Editing a minibinder against a Cydia glycine cleavage H protein

The target was a mitochondrial-like glycine cleavage system H protein from Cydia, possibly a single domain of it. All structures and outcomes described here were computed, and none was measured.

Target sequence: MPHSSYVLCLKYSTGKLFTKKHEWISITNNIGTVGISNYAQEALGEVVYCQLPAVGTELVAGQECAALESVKAASEVYAPVSGTVTEINKEVESSPGLINKSCYGEGWLFRVRLSQTSNFDNLMTHAAYEDLLRNHEEH

Starting binder, 65 residues: PSALEILKEMLVYLFRRARREGRGERGRRLKRKIREFRERILREIERGATARELYRIFERFLRSI

Structure prediction before any mutation:
Amino acid sequence: MPHSSYVLCLKYSTGKLFTKKHEWISITNNIGTVGISNYAQEALGEVVYCQLPAVGTELVAGQECAALESVKAASEVYAPVSGTVTEINKEVESSPGLINKSCYGEGWLFRVRLSQTSNFDNLMTHAAYEDLLRNHEEH
Amino acid sequence: PSALEILKEMLVYLFRRARREGRGERGRRLKRKIREFRERILREIERGATARELYRIFERFLRSI
Repeated sequence: MPHSSYVLCLKYSTGKLFTKKHEWISITNNIGTVGISNYAQEALGEVVYCQLPAVGTELVAGQECAALESVKAASEVYAPVSGTVTEINKEVESSPGLINKSCYGEGWLFRVRLSQTSNFDNLMTHAAYEDLLRNHEEH
Repeated sequence: PSALEILKEMLVYLFRRARREGRGERGRRLKRKIREFRERILREIERGATARELYRIFERFLRSI
């Protein structure tokens, strides 16, 4: 059952997993912390506002669940997994530039409790994500 | 302050106001207007607009919403 073993490995990973839309998730004890990648925050520019999902919101993987506004552009954030929003980062709400300064650390967006039916089909390791970025840039 | 820093402060104010309108149609409509305003200000900055000109556009926008 290679897919089942792979999925279980990813579910218990302590590292960040990435989507093709440049979101990351870090999962510990069935709680996922969600943010955007360094590539995404660099492309977006200085973030001035974010609209985060309400605590208690049920998310479906791939669903638009948050929005970021920069000085130059808007960007949508898509749920990396299915689950229920348990927490939002109030520091990012008040100081959105934290996303640019610490996108993998203090600049996380929200936390989600993974549903029992959640799957990881759209997630990749950090190494695979870096390969995706290199191919996008036309080596 | 640079023109982009002026725009940043305007957008922070405007989007916070839009948040107070909520997630319904009023809030969404206001966010669309703010995004149009951002595009207009970016074009004015590219044209070399002065800070005074940017603030005049901002004041007019505030009266329209």

The site centred on two stretches of target strand and loop, Glu46 to Leu52 and Ala67 to Glu76, with helical Glu93 nearby. It offered nonpolar surface at Val48, Tyr49 and Val71, among several acidic side chains. The binder faced it with two helices and their connecting loop. A script chose the edits, all in the binder, and each design was compared with the best so far, the incumbent.

Design 1. L7F enlarged a first-helix leucine that rested against target Val71. The edit was predicted to be strongly deleterious. The phenylalanine only grazed Val71, and binder Leu11 shifted from Val71 to target Val48. Binder Arg35 gained contacts with target Ala74 and Glu76, while binder Arg19 left target Glu93. The ring probably fitted poorly and disturbed the helix's seating.

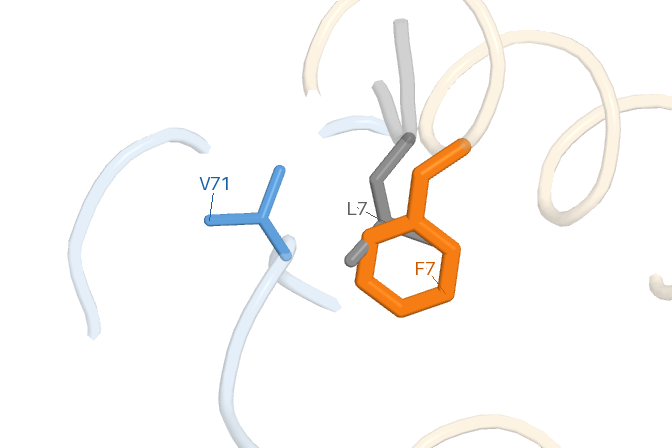
L7F beside target Val71, with the old side chain gray, the new one orange and the target blue. Each close-up shows one of several predicted models, with close polar atoms joined by dashes; a bond that most other predictions lack is treated as absent in the text.

Design 2. R23H replaced a loop arginine that lay against target Gln51 and hydrogen-bonded to the backbone of target Leu52. The predicted effect was neutral, and the incumbent stayed. Histidine gave up the backbone bond but both touched and hydrogen-bonded to Gln51, so one polar contact may have compensated for another.

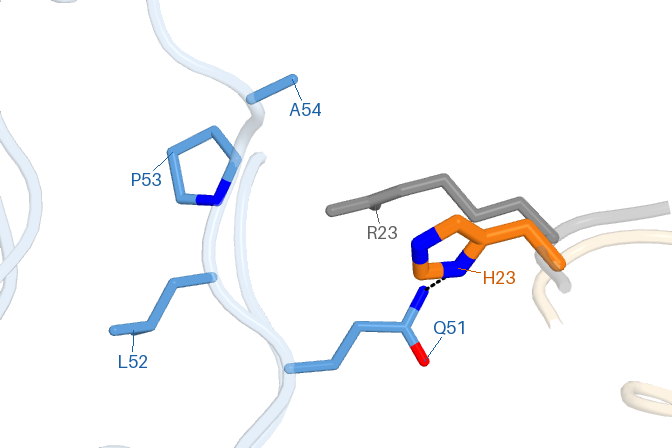
R23H with target Gln51, Leu52, Pro53 and Ala54.

Design 3. R19I changed a first-helix arginine that contacted target Tyr49 and Glu93 and hydrogen-bonded to the backbone of target Cys50. This was predicted to impair binding. Isoleucine kept only the Tyr49 contact, although binder Arg35 picked up target Ala74. A short, branched hydrocarbon evidently covered the ring but lacked the reach and polar tip to engage its surroundings.

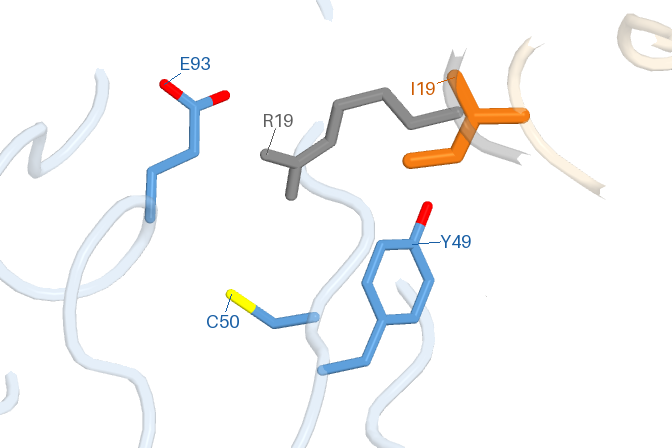
R19I with target Tyr49, Cys50 and Glu93.

Design 4. R16K exchanged a first-helix arginine that hydrogen-bonded to the backbone of target Ser94. It was predicted to be tolerated, without gain, and was not kept. Lysine made no lasting contact with the target, suggesting that this peripheral bond had contributed little.

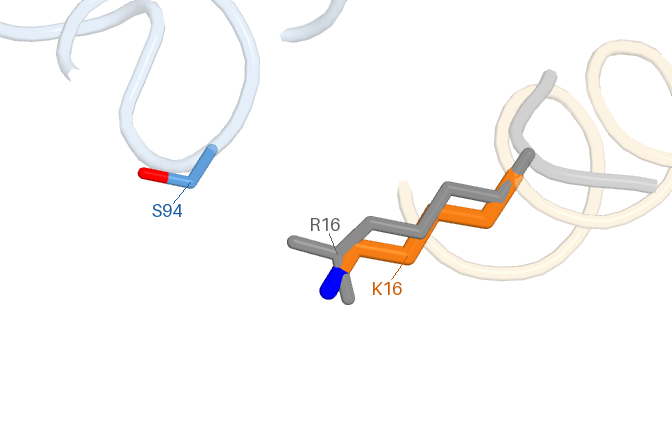
R16K near target Ser94.

Design 5. K31L put leucine in the second helix, where lysine had hydrogen-bonded to target Gln51. The edit was predicted to be beneficial, and this design became the incumbent. Leucine only brushed target Tyr49 and Gln51; binder Arg35 gained contact with target Ala74, and binder Arg19 stopped packing against target Glu93. These contacts did not clearly explain the gain. An uncharged side chain may have been easier to accommodate between the tyrosine and the binder's many arginines.

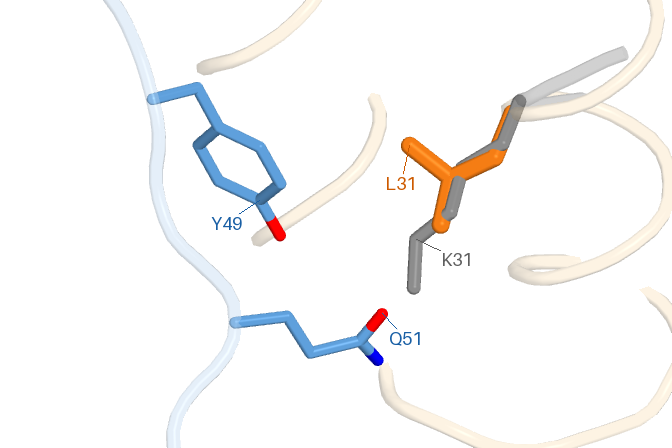
K31L with target Tyr49 and Gln51.

Design 6. L7Q/L11Y/R23N/L42V altered four binder residues. Leu7 and Leu11 had touched target Val71, Arg23 had bonded to the target Leu52 backbone, and second-helix Leu42 had leaned on target Lys72. The combination was predicted to be severely damaging. Gln7 and Tyr11 still met Val71, with Gln7 bonding to its backbone, and Asn23 bonded to target Gln51. Val42 only skimmed Val71 and Lys72, while binder Leu4 gained contact with Val71 and binder Lys8 lost it. A poorer nonpolar fit around this target loop was plausible, but no single edit could be blamed.

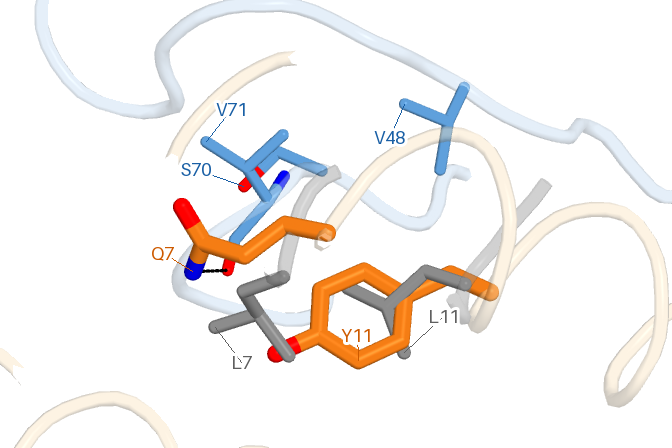
L11Y and L7Q with target Val48, Ser70 and Val71.

Design 7. L11R/F15S/R19L/L42F changed the binder's Leu11, on target Val71; Phe15, on target Val48, Tyr49 and Glu69; Arg19, by now on Tyr49 and the target Glu93 backbone; and Leu42, on target Lys72. Binding was predicted to be greatly impaired, and the binder could not be placed reliably. Introducing a charge against a valine and removing an aromatic ring could each have been costly, though their effects were not separated.

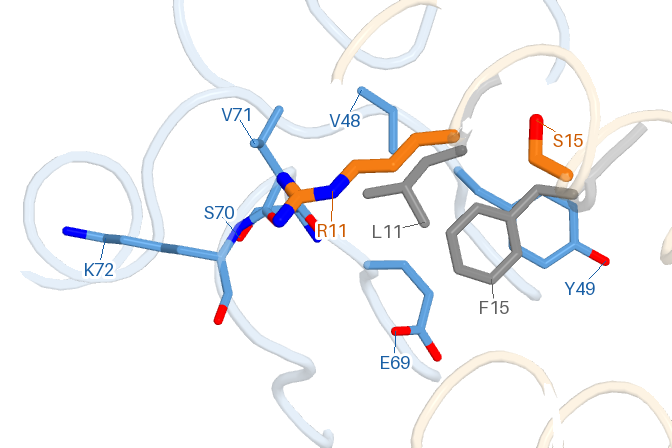
L11R and F15S laid onto the incumbent's pose, with target Val48, Tyr49 and Glu69 to Lys72.

Design 8. L31F enlarged the leucine that lightly touched target Tyr49 and Gln51. The prediction was neutral, so Leu31 remained. Phenylalanine sat more fully against both residues. The position apparently had room for a ring, but the extra contact brought no evident benefit.

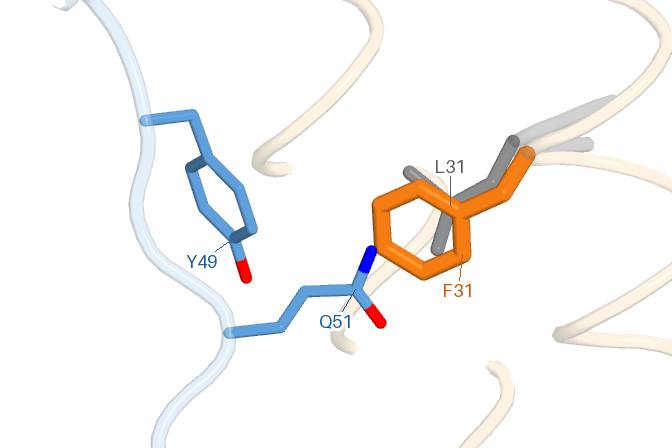
L31F with target Tyr49 and Gln51.

Design 9. F15L/R19W/R23P/R35M replaced binder Phe15 and Arg19, both on target Tyr49; Arg23, bonded to the target Leu52 backbone; and second-helix Arg35, which touched target Ala74 and formed a salt bridge with target Glu69. The set was predicted to be highly deleterious. No dependable binding arrangement emerged. Losing three arginines opposite an acidic site, together with the Phe15 ring, probably removed too much at once.

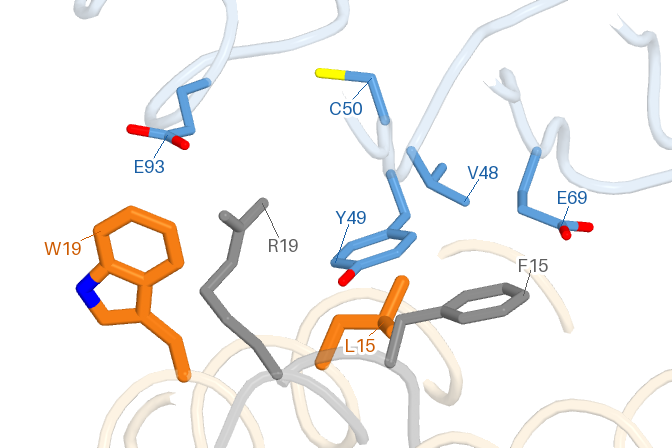
F15L and R19W with target Val48, Tyr49, Cys50, Glu69 and Glu93.

Design 10. R38L changed a second-helix arginine with several roles: it formed a salt bridge with target Glu69, hydrogen-bonded to the backbones of target Ser70 and Ala73, and lay along target Val71, Lys72 and Ala73. This single edit was predicted to be severely damaging, leaving the binder's position uncertain. Leucine could supply neither charge nor side-chain hydrogen bonds, so the loop probably needed more than a nonpolar partner here.

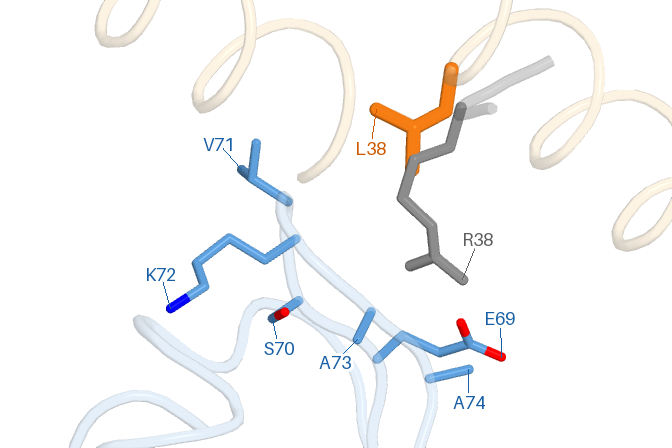
R38L with target Glu69 to Ala74.

Design 11. R38K put lysine in place of the same arginine, between target Glu69 and the adjoining loop. It was predicted to impair binding greatly. Lysine kept the salt bridge and both backbone bonds but no longer packed along the loop. Binder Leu11, Val12 and Leu42 also lost their respective contacts with target Val71, Val48 and Lys72, though binder Arg19 regained packing with target Glu93. Charge alone seemed insufficient: arginine's longer reach and flat guanidinium group probably helped seat both helices.

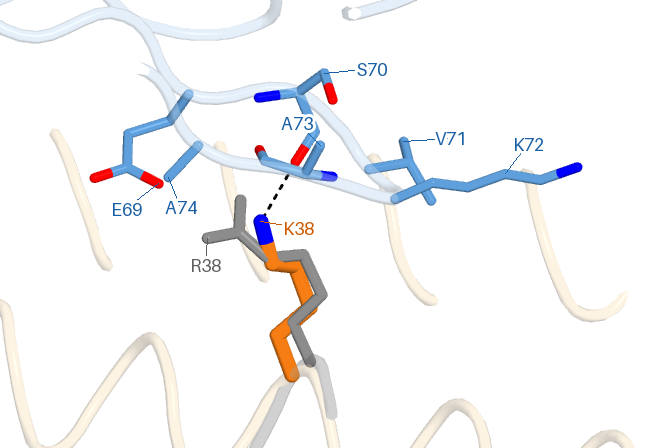
R38K with target Glu69 to Ala74.

Design 12. L7W/L31F/R35S/R38E altered binder Leu7 on target Val71, Leu31 near target Tyr49, and the two arginines paired with target Glu69. The predicted effect was strongly deleterious, and no trustworthy complex was obtained. Glu38 would have brought a negative charge toward Glu69, making repulsion a likely contributor. L31F had been neutral alone, but the other edits were not isolated.

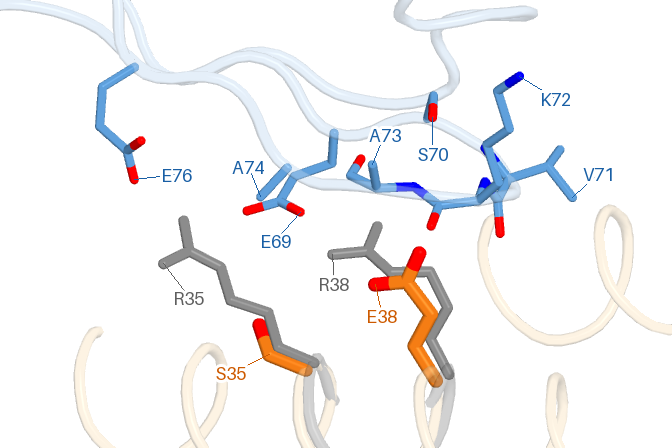
R38E and R35S laid onto the incumbent's pose, with target Glu69 to Ala74 and Glu76.

Design 13. L4M/R16K/K33D/E46D edited the binder's Leu4, which just reached target Val71, and its Arg16, Lys33 and Glu46, none of which held a stable target contact in the incumbent. Together they were predicted to be advantageous, and all four were carried forward. Met4 touched Val71 just as lightly, and the other three remained clear of the target. The contacts did not explain the gain, and no one edit could be credited.

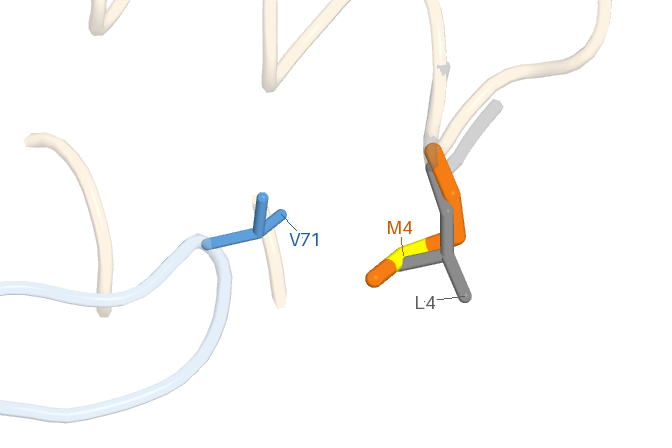
L4M near target Val71.

Design 14. L42E placed an acid where leucine had rested against target Lys72. It was predicted to be very damaging. Although a salt bridge might have seemed possible, the binder had no well-defined placement. Leucine had probably been covering the hydrocarbon part of the lysine, a role poorly suited to a carboxylate near an already acidic site.

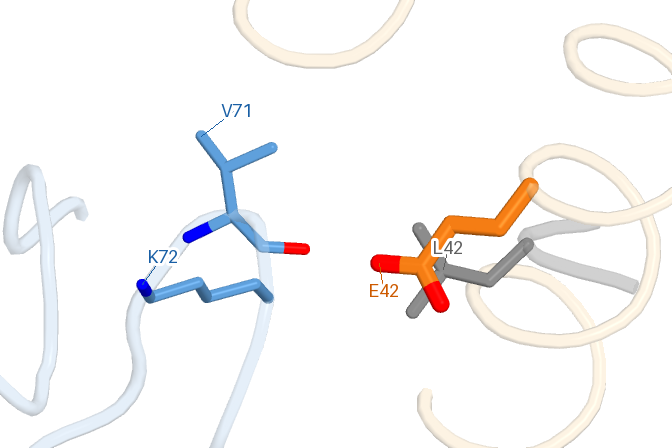
L42E with target Val71 and Lys72.

Design 15. F15H/R23K/L31P/R38K changed binder Phe15 and Leu31, both then against target Tyr49, along with Arg23 at the target Leu52 backbone and Arg38 at target Glu69 and its loop. A large impairment of binding was predicted, with no convincing docked arrangement. R38K had been strongly deleterious alone and might have sufficed, while proline could also have distorted the second helix.

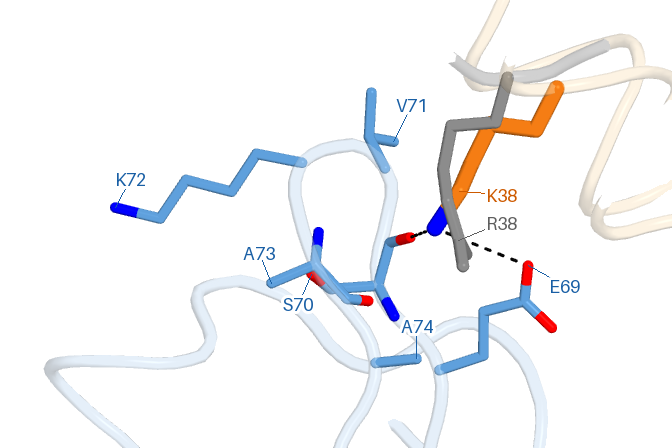
R38K with target Glu69 and the following residues through Ala74.

Design 16. F15M replaced the first-helix ring that spanned target Val48, Tyr49 and Glu69. The edit was predicted to be strongly deleterious. Methionine still reached Tyr49 and Glu69 but lost Val48. Being nonpolar was apparently not enough; a broad, rigid ring probably filled this surface better than a flexible chain.

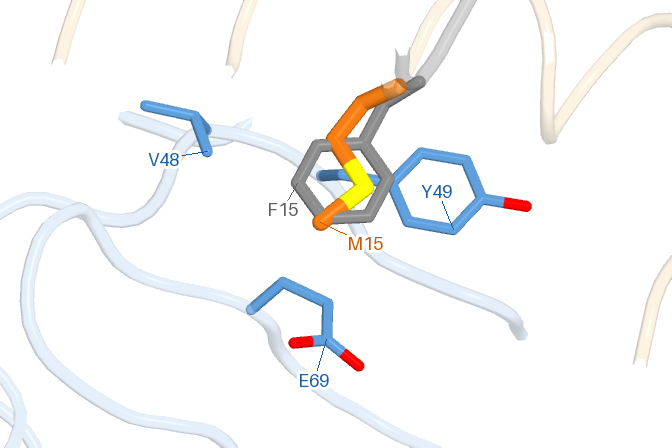
F15M with target Val48, Tyr49 and Glu69.

Design 17. A18L lengthened a first-helix alanine that scarcely reached target Tyr49. This was predicted to improve binding, and the design became the incumbent. Leucine settled against the tyrosine, and binder Arg35 added a salt bridge to target Glu76. The larger side chain probably filled spare space beside the ring while leaving the established contacts intact.

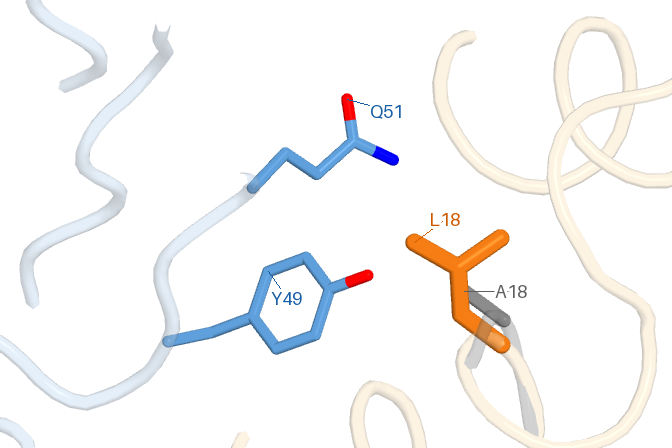
A18L with target Tyr49 and Gln51.

Design 18. R35K replaced the arginine that now bridged target Glu69 and Glu76 and touched target Ala74. The prediction was deleterious. Lysine held on to Glu69 but lost the other two. Its single amino group was presumably less able than a broad guanidinium to serve two carboxylates.

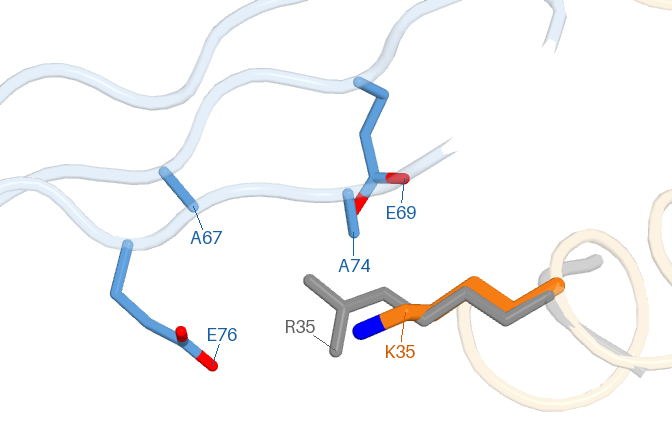
R35K with target Ala67, Glu69, Ala74 and Glu76.

Design 19. M4Y/L18I/L31Y/R35A altered binder Met4, at the edge of target Val71; Leu18, on target Tyr49; Leu31, now against target Glu69; and Arg35, between target Glu69 and Glu76. The combination was predicted to be severely damaging. Tyr31 touched Tyr49 and Glu69 and hydrogen-bonded to the latter, but Tyr4 remained marginal, Ile18 only grazed Tyr49, and Ala35 made no persistent contact. The lost salt bridges and thinner packing at position 18 probably outweighed the new bond, though their shares were unresolved.

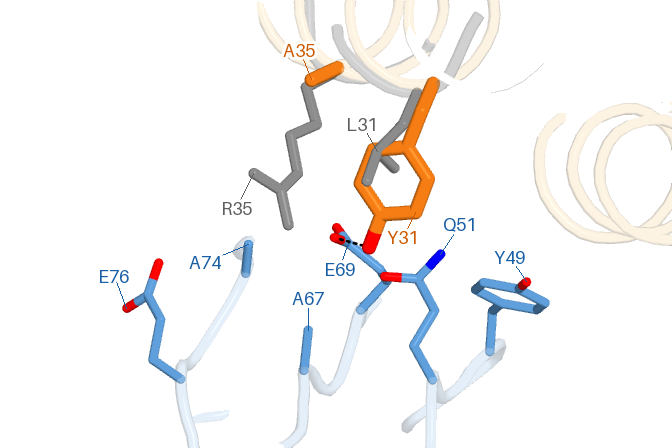
L31Y and R35A with target Tyr49, Gln51, Ala67, Glu69, Ala74 and Glu76.

The best overall was design 17, carrying L4M/R16K/A18L/K31L/K33D/E46D. It was predicted to bind far better than the starting binder, with a confidently modelled interface.

Final sequence: PSAMEILKEMLVYLFKRLRREGRGERGRRLLRDIREFRERILREIDRGATARELYRIFERFLRSI

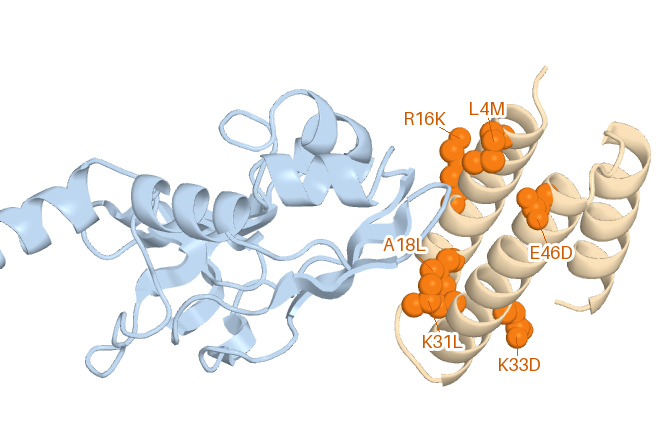
The final complex, with the target pale blue, the binder pale orange and side chains that differ from the start as orange spheres.

For this target, the predictions favored two arginines on the binder's second helix: Arg38, joining target Glu69 to the Ser70 to Ala73 loop, and Arg35, spanning target Glu69 and Glu76. Lysine was an inadequate substitute at either. They also favored nonpolar cover, with binder Phe15 across target Val48 and Tyr49, Leu18 against Tyr49, Leu7 at target Val71 and Leu42 along target Lys72. Binder Lys8, Leu11 and Val12 completed the interface around target Glu46, Val71 and Val48, but were never edited alone.

Binder position 19 did better with long, polar arginine than with isoleucine, and position 31 preferred leucine to lysine while tolerating phenylalanine. Positions 16 and 23 accepted lysine and histidine, respectively. The predictions argued against a ring at binder position 7, a flexible chain in place of Phe15, an acid at 42, and any tested replacement of Arg35 or Arg38.